# Designing a minibinder for a Knr4/Smi1-like protein

The target is a Knr4/Smi1-like domain-containing protein from Anaerotruncus sp. G3(2012).

Target sequence: MDIKSLMACIDILNGNHEIFSDGEVLGRCYRKYPGAGAAEIERISQKNQIVFAEDLKRFWMESNGLTFQSFGGTRFFSVEEVSDCLSALEGLLVKGVYPIAIFDDDTILIDGNRLGSGQYLFFGDISCLELFYPLDCSFGFFLERMIQLAGCKYWEPVPDAYVKPVSFLQD

Starting binder: SKRERRRRILQRKAKKIKKLKITPEQKEILFDVVALMLALQHPDDFDEEDEEFTEEERKEFIKSLQ

The two are predicted to dock like this:
């Protein structure tokens, strides 16, 4: 499903039902934001020397960020919030990598150096930049799954010795 | 409570930051980014002009990073 269609689905969901999770009724409210201009996104991309994923740019043009309730809360960052995080993390984060979301205790990163693979999303704890794990997906796939699961994690992290972490800590 | 949950999360994050082999200044920066990200996760809680974190609380966390 394309990004525009996914964002339209959110509008329908907000108007139509309570979401059940873990046997409880949870009120799920998605908050959208005015879309960003393509020129603004490109300016921020160039300023930070970051290649944004195409689906991510389409998302920002439809909604410059997204907030919804999950058990711990979920925030997809605006393009400006990504820029602010990158500025603050200067010298700590591997070049080309950028945070795009917080989902409960997890930070979602895109490795902009891997966009051609279509598998460029990672999850982990921003407090431990050496231990990120692949989600093996694109941004559009991730967003679709989050909407389908009403903000519930589908990647339940039980990473162990079988799953090799990736370090995004720049030394 | 929401404030208590946020504090527990930040305590866990501070313990992890403490273990990183980075400078004290970089640890402080990273903690502030973590706190910012947590605040962005729950924007309605912080739009009320009520700071859940006092500067005294922040200083305690920063000290604990060492």
């Amino acid at each position: 499903m394309d990004i525009k269609s996914l964002m339209a689905c959110i509008d329908i969901l907000n108007g139509n039902h309570e979401i059940f999770s873990d046997g409880e009724v949870l009120g799920r409210c998605y908050r959208k934001y005015p879309g960003a201009g393509a020129a603004e996104i490109e300016r921020i991309s160039q300023k930070n020397q970051i290649v944004f994923a195409e689906d991510l740019k389409r998302f920002w043009m439809e909604s410059n960020g997204l907030t919804f309730q999950s058990f711990g809360g979920t925030r997809f960052f605006s393009v400006e919030e990504v820029s602010d995080c990158l500025s603050a993390l200067e010298g700590l984060l591997v070049k080309g990598v950028y945070p795009i979301a917080i989902f409960d205790d997890d930070t979602i990163l895109i490795d902009g150096n891997r966009l051609g693979s279509g598998q460029y999303l990672f999850f982990g704890d921003i407090s431990c930049l050496e231990l990120f794990y692949p989600l093996d997906c694109s941004f559009g796939f991730f967003l679709e799954r989050m909407i389908q699961l009403a903000g519930c994690k589908y990647w339940e992290p039980v990473p162990d010795a079988y799953v090799k972490p990736v370090s995004f800590l720049q030394d | 409570s929401k404030r208590e949950r946020r504090r527990r999360i930040l305590q866990r994050k501070a313990k992890k930051i403490k273990k990183l082999k980075i400078t004290p200044e970089q640890k402080e920066i990273l903690f502030d980014v973590v706190a910012l990200m947590l605040a962005l996760q729950h924007p309605d809680d912080f739009d009320e002009e009520d700071e859940e974190f006092t500067e005294e609380e922040r200083k305690e966390f920063i000290k604990s990073l060492q």

All structures and rankings here come from computed predictions, not from measurements of binding.

## The binder's first helix and the end of its second

What happens when the starting binder takes K13L, L40W and Q41K together?

Result: The candidate ranks far lower, with no reliable placement on the target. Lys13 loses its charge for pairing with the target's Asp125, tryptophan adds bulk beside target Phe77 and Glu81, and lysine replaces an amide that hydrogen-bonds to the target's backbone at Gly72, Gly73 and Asp104. No single swap can be blamed.

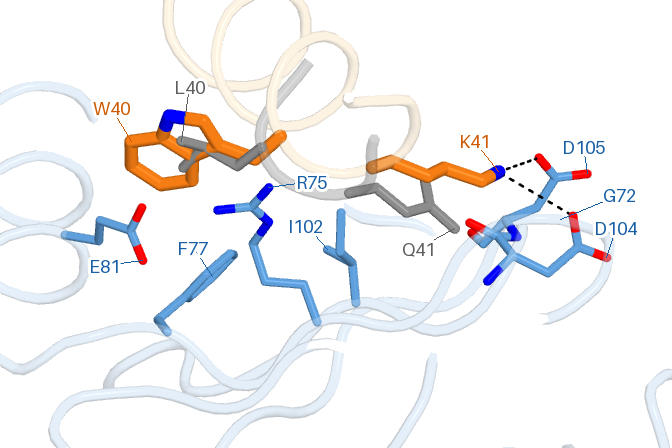
Q41K and L40W near target Gly72, Arg75, Phe77 and Glu81, with old side chains gray, new ones orange and target residues blue. Only one of the repeated predictions is pictured each time, with dashes for its possible hydrogen bonds; the text counts only contacts that most of the models share.

How does R12P, in the first helix, fare?

Result: The calculation strongly disfavors it, and the binding mode becomes uncertain. Proline cannot make Arg12's salt bridge to the target's Asp105, and probably also distorts the helix.

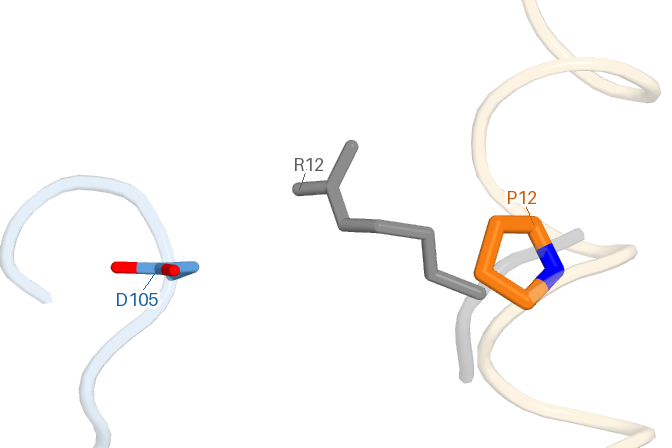
R12P beside target Asp105.

What about I17V, I29V and D44Y, spread along the binder?

Result: This candidate ranks lower. Val17 still meets the target's Ser127 and Val29 gains contact with its Leu92. Tyr44 lies against target Arg31 and Tyr33, but gives up Asp44's salt bridge to Arg31. That trade may be costly, though it is not tested alone.

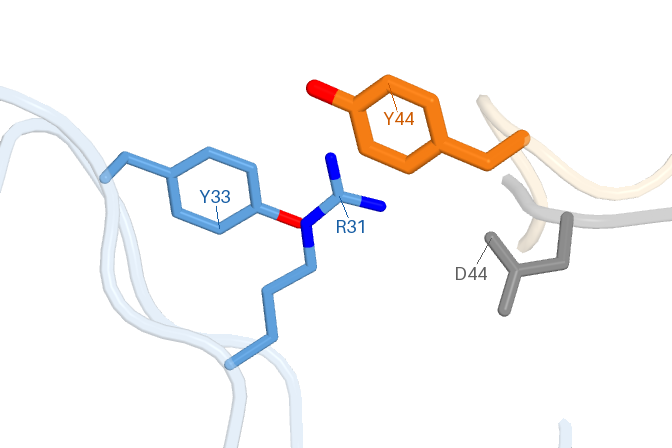
D44Y with target Arg31 and Tyr33.

## The second helix and the loop leading into it

What does M37T do in the middle of the second helix?

Result: It ranks far lower, and no dependable complex emerges. Met37 reaches into a largely nonpolar pocket formed by the target's Phe77, Cys85, Pro99, Ile102, Thr107 and Ile126. Short, branched threonine probably cannot reach as far.

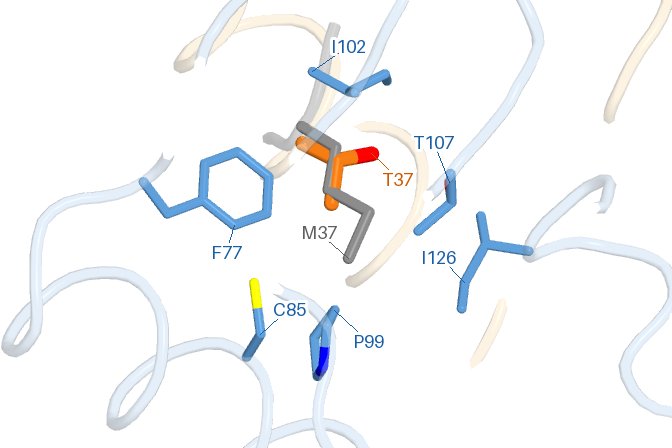
M37T among target Phe77, Cys85, Pro99, Ile102, Thr107 and Ile126.

How does the loop between the helices take L20M?

Result: The swap is favored and becomes the running best. Leu20 only grazes the target's Ser127 and Cys128, whereas the longer, flexible methionine reaches its Leu169. Binder Leu30 also gains contact with Ser127. The added packing may outweigh a lost hydrogen bond from binder Leu40's backbone to target Arg75.

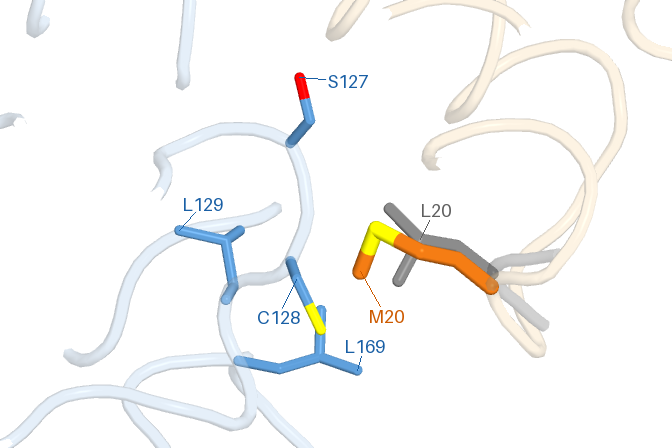
L20M near target Ser127, Cys128, Leu129 and Leu169.

With Met20 in place, what comes of V33F?

Result: It ranks below the running best. Phenylalanine keeps valine's contacts with the target's Ala88 and Leu89 and adds Cys85 and Ile126. However, binder Lys13 loses its hydrogen bond to target Asp105, and Ile29 and Leu30 each lose packing. The ring may be hard to accommodate among its present neighbors.

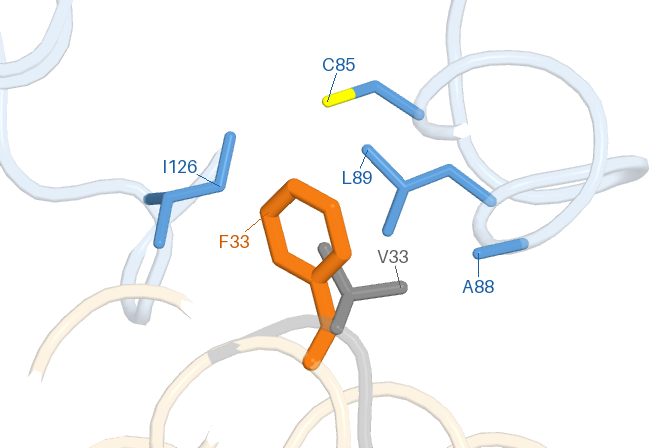
V33F with target Cys85, Ala88, Leu89 and Ile126.

And if V33F comes with I9K and M37E?

Result: The combination ranks higher, and all three swaps join the running best. Where Ile9 only brushes the target's Asp105, Lys9 forms a salt bridge and also hydrogen-bonds to the backbone of target Asp104. Phe33 rests on the target's Cys85, Leu89 and Ile126. Glu37 covers less of the pocket than methionine, but keeps Ile102 and hydrogen-bonds to Thr107.

Since V33F alone is disfavored, its context evidently matters. Perhaps the ring takes over packing that Met37 gives up, but the credit cannot be divided.

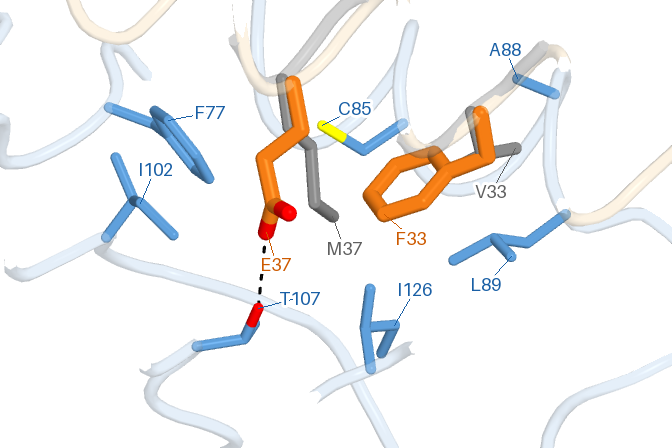
M37E and V33F near target Cys85, Leu89, Ile102, Thr107 and Ile126.

## Polar contacts and the pocket

What follows from K13L, K16Q and Q41E?

Result: The candidate falls far below the running best and cannot be placed with confidence. Lys13 and Lys16 both form salt bridges to the target's Asp125, which neither replacement can do. Glu41 would also bring negative charge near the target's Asp104. Either effect could contribute.

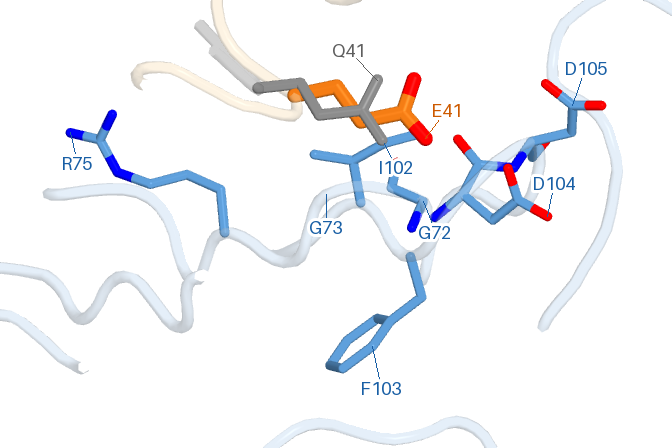
Q41E, with the variant overlaid on the earlier pose, near target Gly72, Gly73, Asp104 and Asp105.

How does F33L compare with the running best?

Result: It is strongly disfavored. Leucine touches the same target residues as phenylalanine: Cys85, Leu89 and Ile126. The contacts therefore do not explain the drop, though the broader ring may fill the space better.

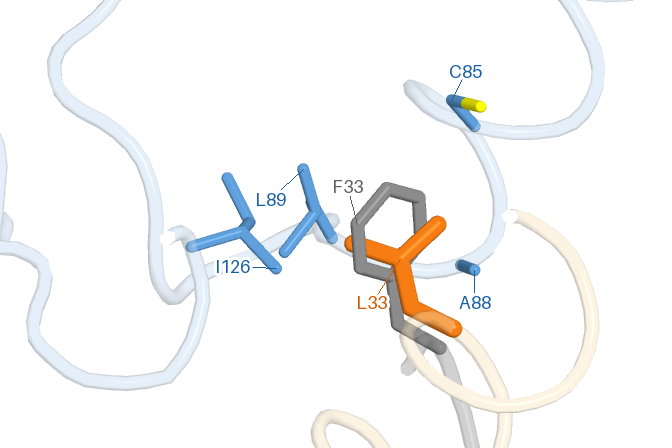
F33L with target Cys85, Ala88, Leu89 and Ile126.

What is the effect of E37D, which shortens the side chain by one carbon?

Result: The ranking drops sharply. Aspartate loses glutamate's hydrogen bond to the target's Thr107 and scarcely reaches Ile102, while binder Lys9 loses its bond to target Asp104. Together with M37T, this suggests that the position needs length.

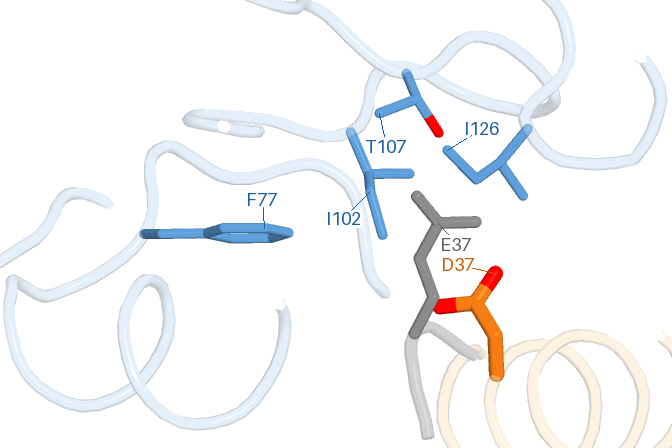
E37D near target Phe77, Ile102, Thr107 and Ile126.

What about M20Q, V34D and H42A together?

Result: They rank far lower, leaving the binder without a credible docking position. All three original residues touch the target only lightly here, so lost contacts explain little. Asp34 may put an unwelcome charge beside the target's Ile126, but that is not isolated.

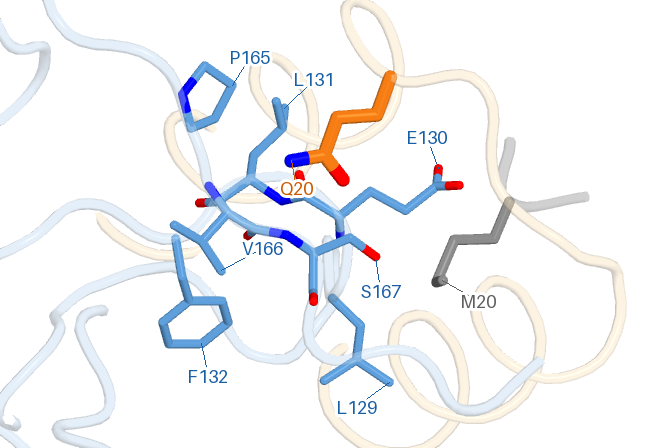
M20Q, with the variant overlaid on the earlier pose, near target Leu129, Leu131 and Phe132.

## Position 41 and the surrounding interface

How does Q41R fare at the end of the second helix?

Result: The calculation ranks it much lower. Arginine keeps the hydrogen bond to the target's Asp104 backbone and the contact with Ile102, but loses Gly72 and Gly73. Binder Leu40's bond to target Arg75, present in the running best, also goes. A long, charged side chain seems to fit poorly here.

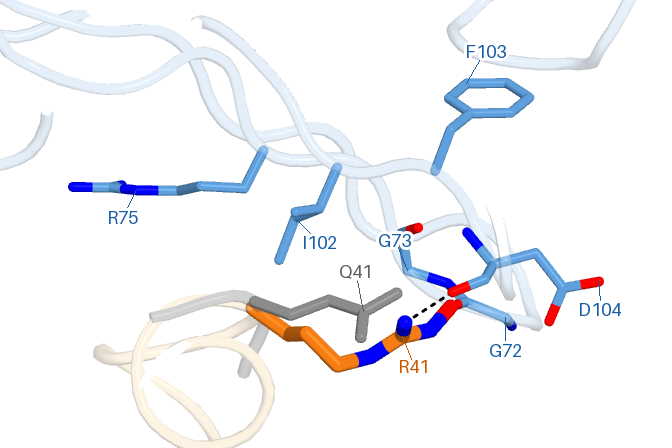
Q41R among target Gly72, Gly73, Arg75, Ile102 and Asp104.

What happens with R12K, F33L and V34D?

Result: This set is heavily disfavored, with no trustworthy model of the complex. F33L is already costly alone, and Asp34 again places charge near the target's Ile126. Lysine retains the charge with which Arg12 pairs to target Asp105, so its own effect is unclear.

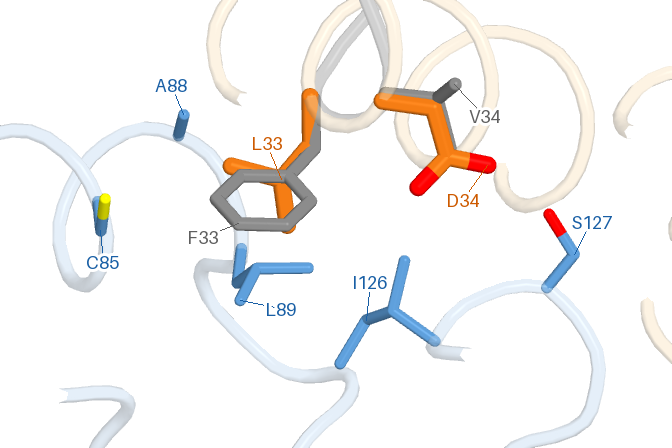
F33L and V34D near target Cys85, Leu89, Ile126 and Ser127.

Where do I17Q, L30Y and Q41M leave the binder?

Result: It ranks far lower, and its position on the target is unresolved. Ile17's contact with target Ser127 passes to a polar residue, and tyrosine may crowd Leu30's site among the target's Leu92, Ile126, Ser127 and Leu129. Methionine lacks Gln41's hydrogen-bonding amide, but cannot be judged separately.

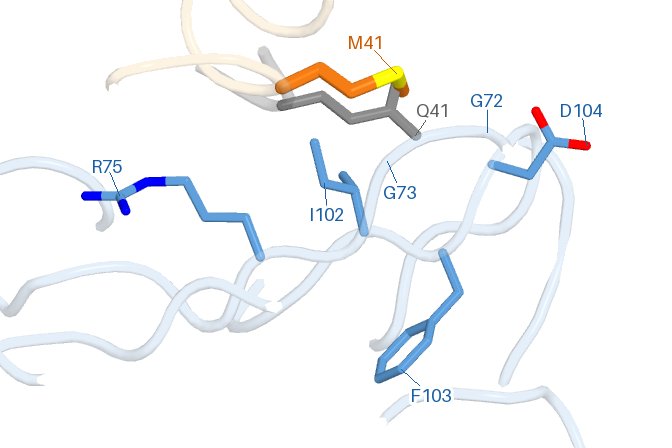
Q41M near target Gly72, Gly73, Ile102 and Asp104.

What does L40R do, next door to position 41?

Result: It ranks lower. Leu40 lies against the target's Phe77 and Glu81. Arginine forms a salt bridge with Glu81, but leaves Phe77 and approaches the like-charged Arg75. The binder shifts, and although new salt bridges form, its Arg12 loses target Asp105 and its Lys9 and Lys13 lose hydrogen bonds. These losses appear to outweigh the gains.

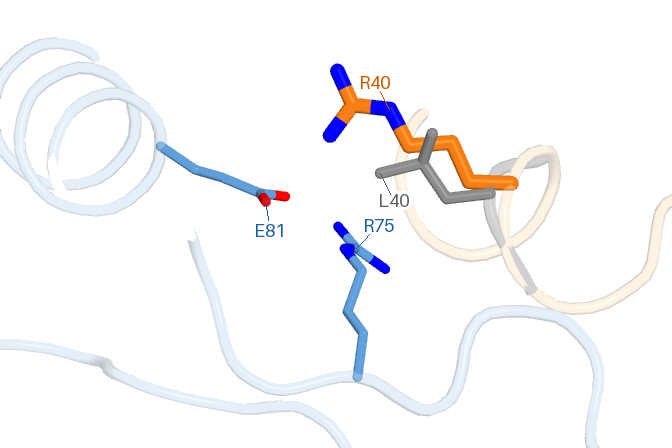
L40R beside target Arg75 and Glu81, with the old binder overlaid on the new pose.

How does Q41L compare?

Result: The calculation favors it, and it becomes the running best. Leucine gives up glutamine's hydrogen bonds to the target's Gly72, Gly73 and Asp104, but keeps Gly73 and Ile102 as packing partners and adds Thr74. Those bonds are apparently dispensable when a compact nonpolar side chain fits the site.

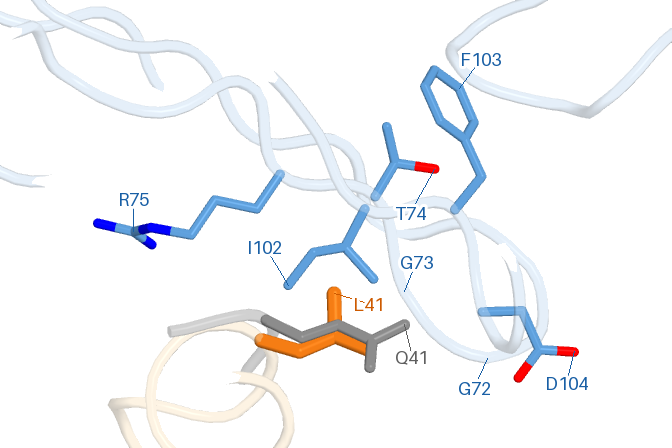
Q41L among target Gly72, Gly73, Thr74, Ile102 and Asp104.

## What this target wants from a binder

The best design carries I9K, L20M, V33F, M37E and Q41L. It ranks far above the start, with a confidently predicted interface.

Final binder: SKRERRRRKLQRKAKKIKKMKITPEQKEILFDFVALELALLHPDDFDEEDEEFTEEERKEFIKSLQ

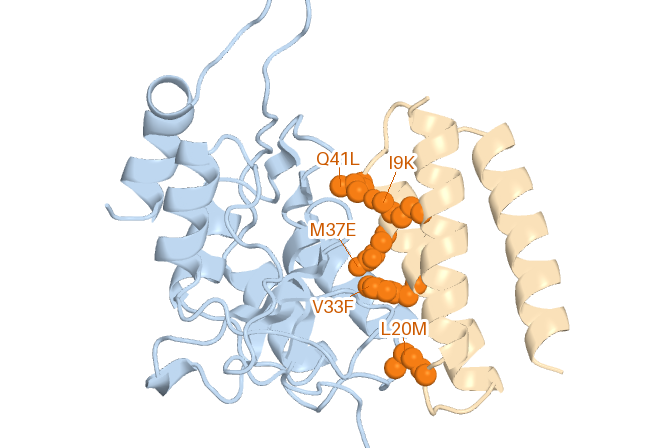
The final complex, with the target pale blue, the binder pale orange and side chains that differ from the start as orange spheres.

The predictions favor positive side chains at binder positions 9, 12, 13 and 16, facing the target's Asp104, Asp105 and Asp125. They favor methionine over leucine at 20, and nonpolar packing from Leu30 and Leu40. Position 33 suits an aromatic ring, but only in the background containing Lys9 and Glu37. Position 37 appears to need reach, with glutamate extending to target Thr107. Leucine is the preferred residue at 41, and Asp44 keeps its salt bridge to target Arg31.

The calculations argue against proline at 12, short side chains at 37, leucine in place of Phe33, and arginine at 40 or 41. Removing the lysines at 13 and 16 or adding aspartate at 34 also looks risky, though that evidence comes only from combined swaps.